# Mutating a minibinder against ribosomal protein L29

The target is archaeal 50S ribosomal protein L29.

Target sequence: MALSKETKEEVQKNLEKQITELSKQELKELLLINTYKLALVRSQLEAISDILIKKKLTTYEEVWKKTNENFKESTI

Starting binder: SVEELQRRVLSALPSAGNPNLAALLARYLERIENASSDEDARRIFRQGSIAASGYAILKLAGPRNPDIRDKVFAFLVRELGSEEAEDILSRAQ

Predicted complex (target, then binder):
């Protein structure tokens, strides 16, 4: 179920409050963890895309077209 | 410690050993450590998050998707400045 506008605004406000309370050390830890989580997800997506393209089941254009369609249908 | 956490994450994420990603991350971690105030540290954290996200999208899209590359690059220029955006784009190539 997609978040309502009010819920999304409340979540963002809570996240901003949490960041305001973090020390330098906690900010460094969060940036480190989030950066490596992004790298892991990117690598998995690249691997899946490469396998599908090698097998001629899709193209990079097709993957990005579908990604854009899915993102537009998401009501984050 | 952050050094201990960094070692554990790097050993658990094989692709995290990419020198361009590691250098980008280290730069923002150093900037946070050297921040003169908590407010500056939070601002640098947001900049580092933008840089990491931009790197990831540019790396994923690659040279085959110039429309996305150009949009992400324009965003990075707006948020981080042209010099930093050019560096991130270069690292993702």
């Amino acid at each position: 179920m997609a978040l309502s506008k009010e819920t999304k605004e409340e979540v963002q406000k809570n996240l901003e409050k949490q960041i305001t309370e973090l020390s330098k050390q906690e900010l460094k830890e969060l940036l480190l963890i989030n950066t490596y989580k992004l790298a892991l997800v990117r690598s998995q997506l690249e691997a899946i895309s490469d396998i599908l393209i090698k097998k001629k089941l899709t193209t990079y254009e097709e993957v990005w077209k579908k990604t854009n369609e899915n993102f537009k249908e998401s009501t984050i | 410690s952050v050094e201990e956490l960094q070692r554990r994450v790097l050993s658990a994420l094989p692709s995290a050993g990419n020198p361009n990603l590691a250098a980008l991350l280290a730069r923002y971690l150093e900037r946070i450590e050297n921040a003169s105030s908590d407010e500056d540290a939070r601002r640098i954290f947001r900049q580092g998050s933008i840089a990491a996200s931009g790197y990831a999208i540019l790396k994923l899209a690659g040279p085959r998707n110039p429309d996305i590359r150009d949009k992400v690059f324009a965003f990075l220029v707006r948020e981080l400045g042209s010099e930093e955006a050019e560096d991130i784009l270069s690292r993702a190539q």

All structures and binding outcomes here are computed predictions, not measurements.

## Valine in place of Ala52, phenylalanine in place of Ala61

Do larger side chains help where binder Ala52 meets target Thr35 and binder Ala61 meets target Trp64? Predicted binding hardly changes, so the starting design remains the reference for comparison. Val52 only grazes target Thr35 and Leu38, while Phe61 keeps alanine's partner.

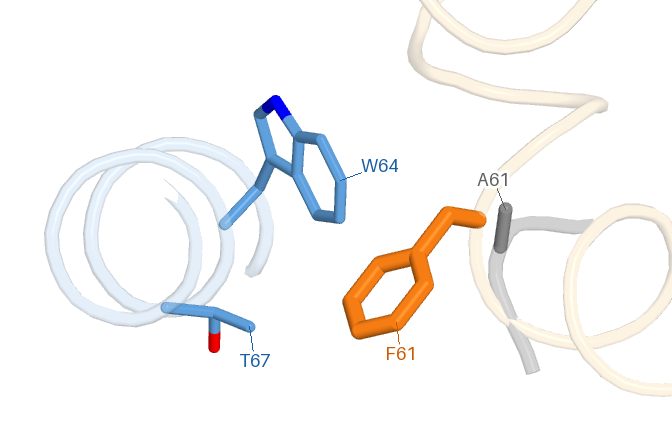
Phenylalanine (orange) in place of Ala61 (gray), with target Trp64 and Thr67 (blue). In every panel, a dashed line is a polar contact in that particular model; the description keeps to bonds found in a majority of the models.

## Phenylalanine in place of Ala61

What does this mutation beside target Trp64 do alone? The predicted effect is neutral. Phe61 rests against the tryptophan, but binder Leu60 loses it, perhaps an even trade.

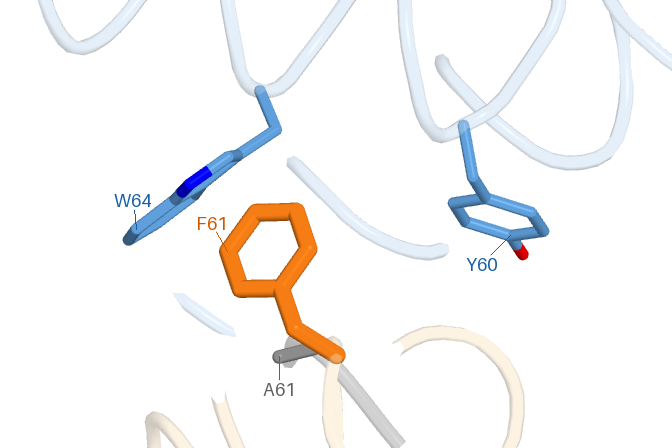
Phenylalanine in place of Ala61, with target Tyr60 and Trp64.

## Proline in place of Leu13

Can the binder's first helix spare Leu13's contact with target Tyr36? Predicted binding holds steady. Pro13 finds no lasting partner, but neighboring Pro14 may compensate by reaching target Tyr36, Ala39 and Leu40.

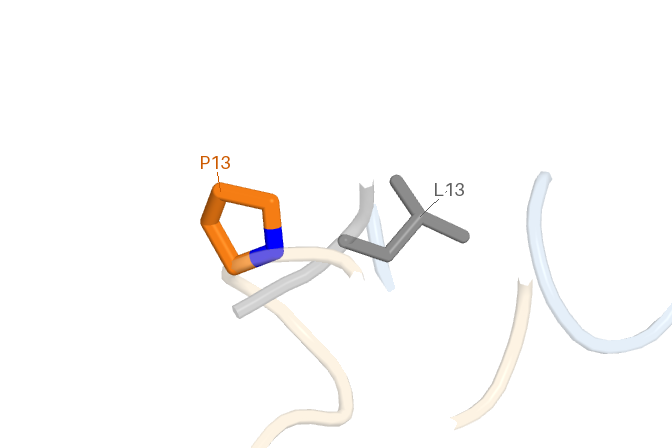
Proline in place of Leu13, with the old binder overlaid on the new pose and no target residue nearby.

## Phenylalanine in place of Tyr28, leucine in place of Phe45

Binder Tyr28 brushes target Leu31, and binder Phe45 lies against target Leu27, Leu30 and Leu31. What happens when both shrink? The result is a poorer predicted binder, with no reliable placement on the target. Leucine may cover that hydrophobic patch less fully, though neither mutation is isolated.

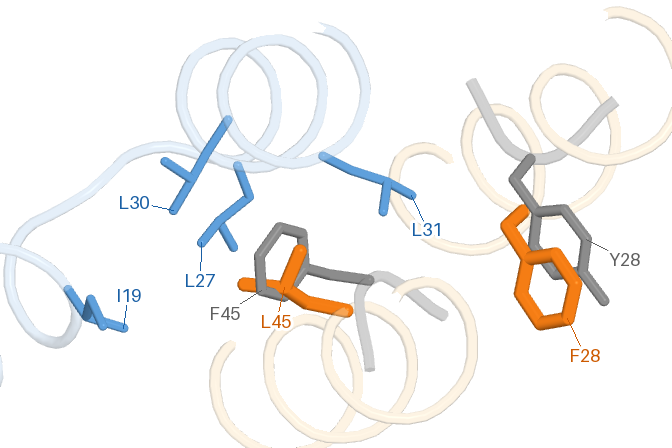
Leucine in place of Phe45 and phenylalanine in place of Tyr28, with target Ile19, Leu27, Leu30 and Leu31.

## Arginine in place of Glu86

Does charge matter at binder Glu86, a fifth-helix residue without lasting target contacts? The predicted effect is negligible, probably because arginine also stays off the interface.

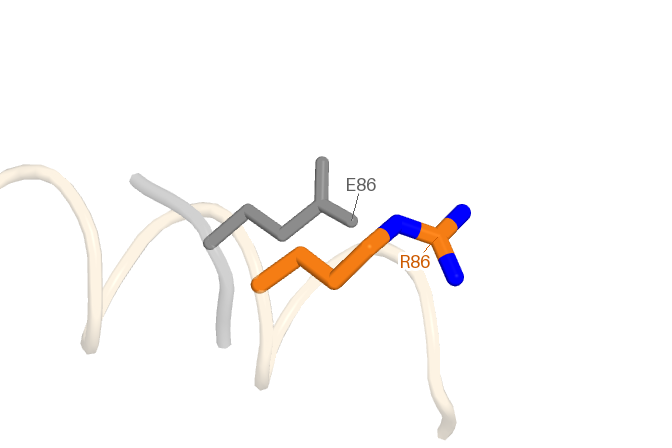
Arginine in place of Glu86, with no target residue nearby.

## Aspartate in place of Glu30, serine in place of Asn65

Binder Glu30 has no regular target partner, and loop residue Asn65 skims target Trp64. Does shortening both matter? Predicted binding stays level. Asp30 remains unengaged, and Ser65 settles against the tryptophan without evident benefit.

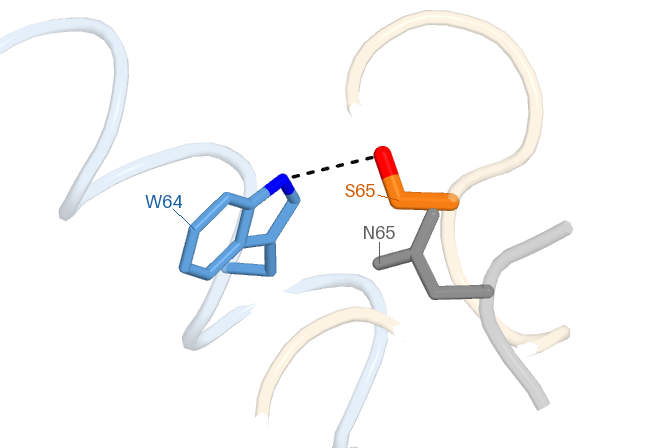
Serine in place of Asn65, with target Trp64.

## Alanine in place of Ser53, glutamate in place of Ala56

On the binder's third helix, Ser53 and Ala56 just reach target Leu38 and Arg42, respectively. How does the new pair fare? It makes a better predicted binder, which becomes the reference.

Ala53 remains marginal, whereas Glu56 lies along target Leu38, Ala39 and Arg42, forming a salt bridge with the arginine. That charge pairing is the likeliest explanation, although this step cannot separate the mutations.

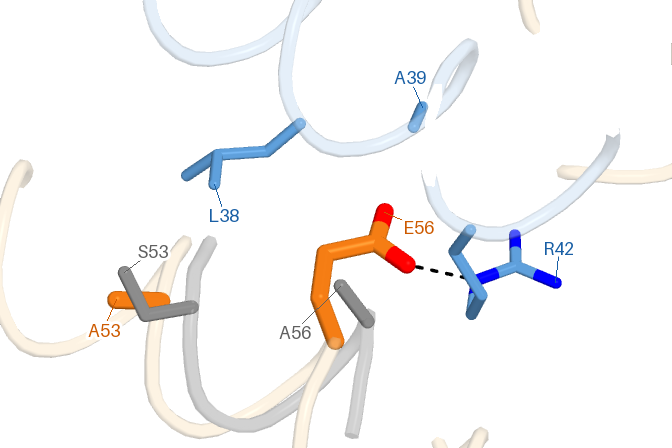
Glutamate in place of Ala56 and alanine in place of Ser53, with target Leu38, Ala39 and Arg42.

## Phenylalanine in place of Ala61, alanine in place of Ile68

Binder Ala61 and Ile68, on the third and fourth helices, both touch target Trp64. What if one grows while the other shrinks? The predicted effect is positive, and both mutations join the reference.

Phe61 now spans target Tyr60, Val63 and Trp64, while binder Ala68 still touches the tryptophan. Binder Arg64 also gains a salt bridge to target Glu46. Since phenylalanine alone is neutral in the starting design, the smaller residue at 68 may give it room to fit this aromatic patch.

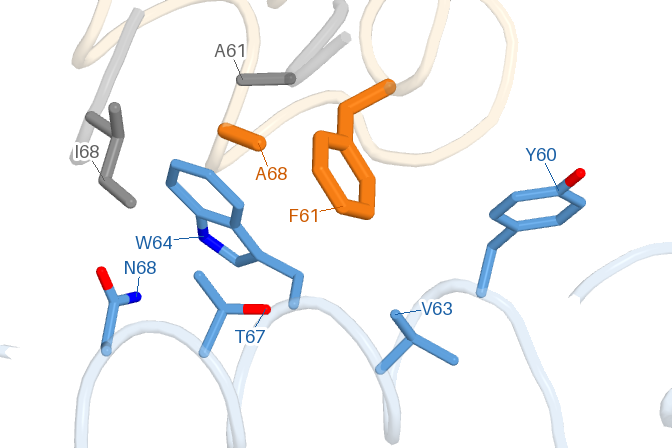
Phenylalanine in place of Ala61 and alanine in place of Ile68, with target Tyr60, Val63, Trp64, Thr67 and Asn68.

## Isoleucine in place of both Phe45 and Ala68

Does isoleucine suit binder position 45, facing the target's three leucines, and position 68, facing target Trp64? This is a far poorer predicted binder, and its position on the target is uncertain. Losing the broad ring and crowding the tryptophan could both contribute.

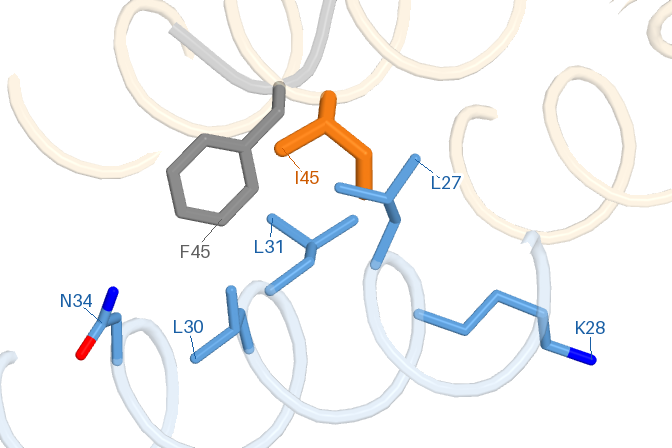
Isoleucine in place of Phe45, with target Leu27, Lys28, Leu30, Leu31 and Asn34.

## Valine in place of Asn65

In the reference, binder Asn65 leans on target Trp64. What does a nonpolar residue do in this loop? The predicted effect is strongly positive, and Val65 is carried forward. It contacts target Tyr60, Glu61 and Trp64. Its compact hydrocarbon probably suits the two rings better than an amide, which is costly to withdraw from water.

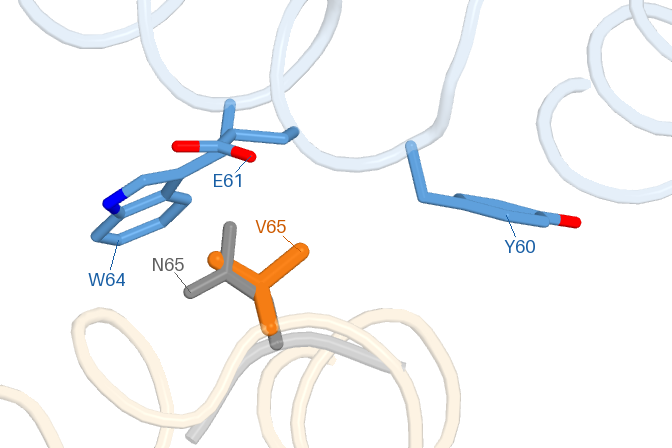
Valine in place of Asn65, with target Tyr60, Glu61 and Trp64.

## Valine in place of Ala52

Binder Ala52 still touches target Thr35, so does valine alone change anything? Predicted binding is much the same, and alanine stays. Valine meets the same threonine, apparently gaining little from its extra bulk.

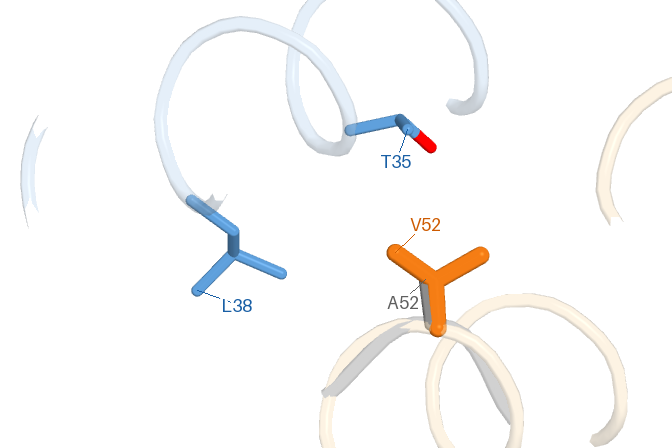
Valine in place of Ala52, with target Thr35 and Leu38.

## Lysine in place of Ile32

Ile32, on the binder's second helix, sits against target Lys24 and Lys28. Can lysine serve here? The predicted effect is negative. Lys32 touches both, plus target Leu27, and hydrogen-bonds to the backbone of target Lys24. However, binder Glu33 and Arg42 lose hydrogen bonds to the target, and the clustered positive charges may repel.

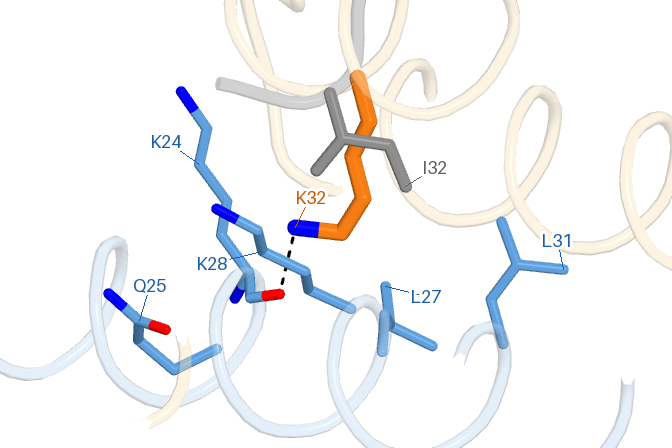
Lysine in place of Ile32, with target Lys24, Gln25, Leu27, Lys28 and Leu31.

## Aspartate in place of Val65, isoleucine in place of Ala68

Binder Val65 covers target Tyr60, Glu61 and Trp64, sharing the last with binder Ala68. What comes of adding charge and bulk? A far poorer predicted binder results. Both new residues touch only the tryptophan, and binder Leu60 and Phe61 lose target Tyr60. Aspartate may be ill-suited beside rings and a glutamate, but isoleucine could share responsibility.

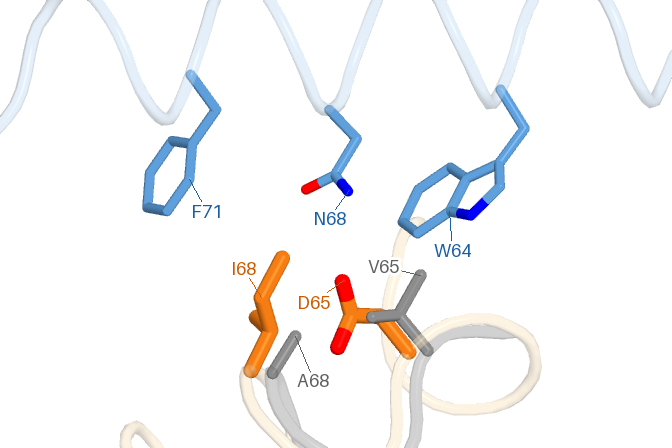
Aspartate in place of Val65 and isoleucine in place of Ala68, with the old binder overlaid on the new pose beside target Trp64, Asn68 and Phe71.

## Lysine in place of Glu3, methionine in place of Leu13

Binder Glu3 and Leu13 lightly brush target Gln25 and Ala39, respectively. Do these first-helix positions matter? The predicted effect is neutral. Lys3 has no lasting contact, and Met13 reaches target Tyr36, perhaps offset by packing lost elsewhere.

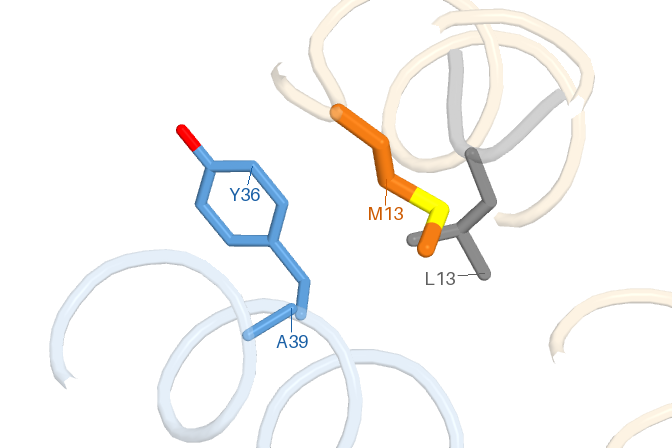
Methionine in place of Leu13, with the old binder overlaid on the new pose beside target Tyr36 and Ala39.

## Glutamate in place of Ile32

Would a negative charge suit binder Ile32's spot against target Lys24 and Lys28? It gives a poorer predicted binder. Glu32 touches target Leu27 and Lys28 and hydrogen-bonds to the latter's backbone, but forms no salt bridge. With both charges disfavored, this position probably depends on nonpolar packing against the lysines' carbon chains.

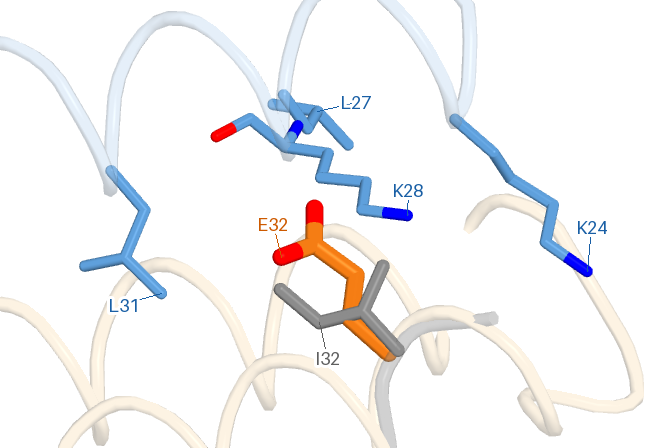
Glutamate in place of Ile32, with target Lys24, Leu27, Lys28 and Leu31.

## Tyrosine in place of Ala68

Binder Ala68 offers target Trp64 only a methyl group. How does a ring compare? The predicted effect is strongly negative. Tyr68 still touches the tryptophan, so contacts explain little, but crowding is plausible.

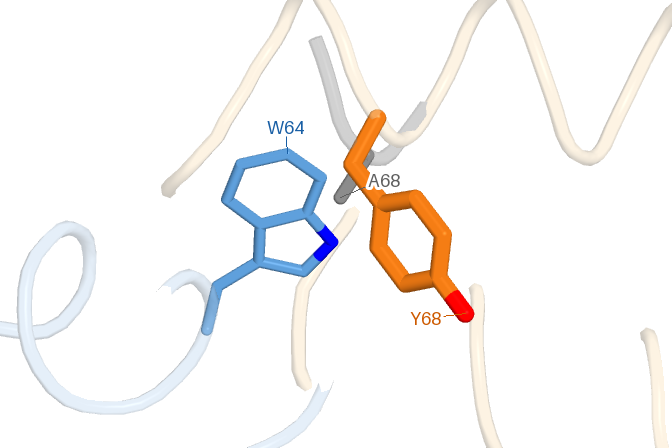
Tyrosine in place of Ala68, with target Trp64.

## Glutamine in place of Lys71

What about removing the charge of binder Lys71, a fourth-helix residue with no stable target partner? Predicted binding matches the reference. Gln71 only skims target Trp64 and Asn68, probably too lightly to matter.

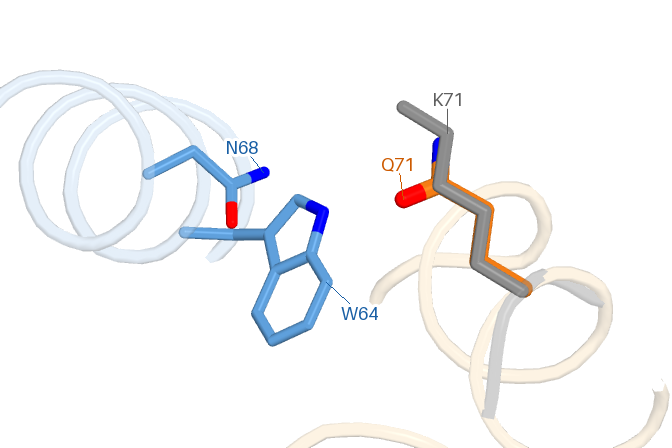
Glutamine in place of Lys71, with target Trp64 and Asn68.

## Histidine in place of Phe61, isoleucine in place of Ala68

Binder Phe61 contacts target Tyr60, Val63 and Trp64, and binder Ala68 also meets the tryptophan. Can a more polar ring and a larger neighbor substitute? The design is a far poorer predicted binder.

His61 merely grazes the tryptophan, which Ile68 still touches. Binder Leu60 and Val65 lose target Tyr60, and the salt bridge to target Glu46 disappears. Either mutation could be loosening this patch.

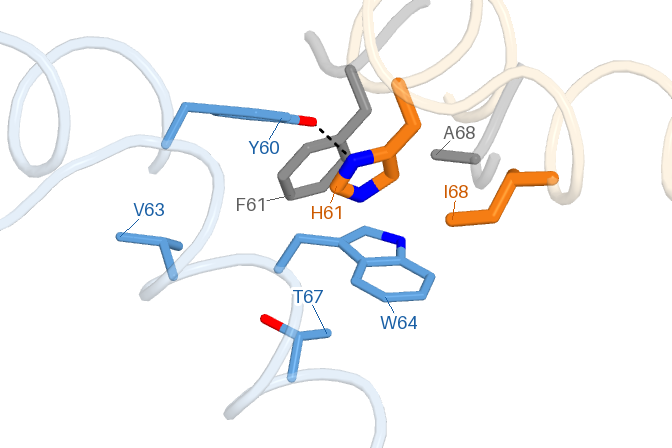
Histidine in place of Phe61 and isoleucine in place of Ala68, with target Tyr60, Val63, Trp64 and Thr67.

## What this target wants from a binder

The best design carries Ala53, Glu56, Phe61, Val65 and Ala68. It is a far better predicted binder than the start, with a confidently modelled interface.

Final binder: SVEELQRRVLSALPSAGNPNLAALLARYLERIENASSDEDARRIFRQGSIAAAGYEILKLFGPRVPDARDKVFAFLVRELGSEEAEDILSRAQ

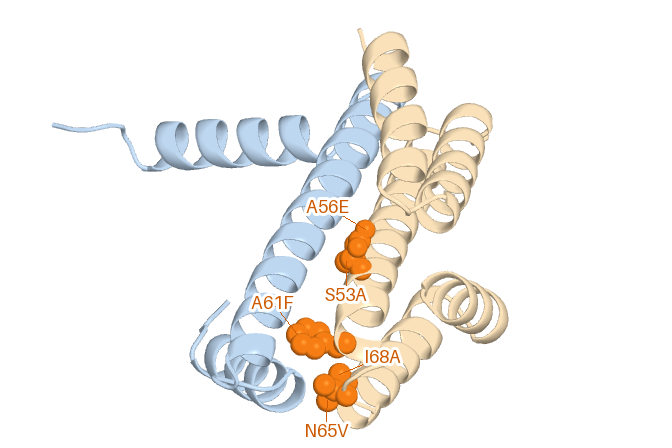
The final complex, with the target pale blue, the binder pale orange and mutated side chains as orange spheres.

Around target Tyr60 and Trp64, the predictions favor nonpolar binder residues of fitting size: phenylalanine at 61, valine at 65 and little alanine at 68. Valine's benefit is the only one shown by a single mutation. Tyrosine at 68 is strongly disfavored, as is every return to isoleucine there, though each comes with another mutation, such as histidine at 61 or aspartate at 65.

Elsewhere, the predictions favor binder Glu56, introduced alongside Ala53, opposite target Arg42. They also favor keeping binder Ile32 against the target's lysines, avoiding either charge there, and probably keeping Phe45's ring over the target's leucines. The mutations tried at binder positions 3, 13, 30, 52, 71 and 86 make little predicted difference.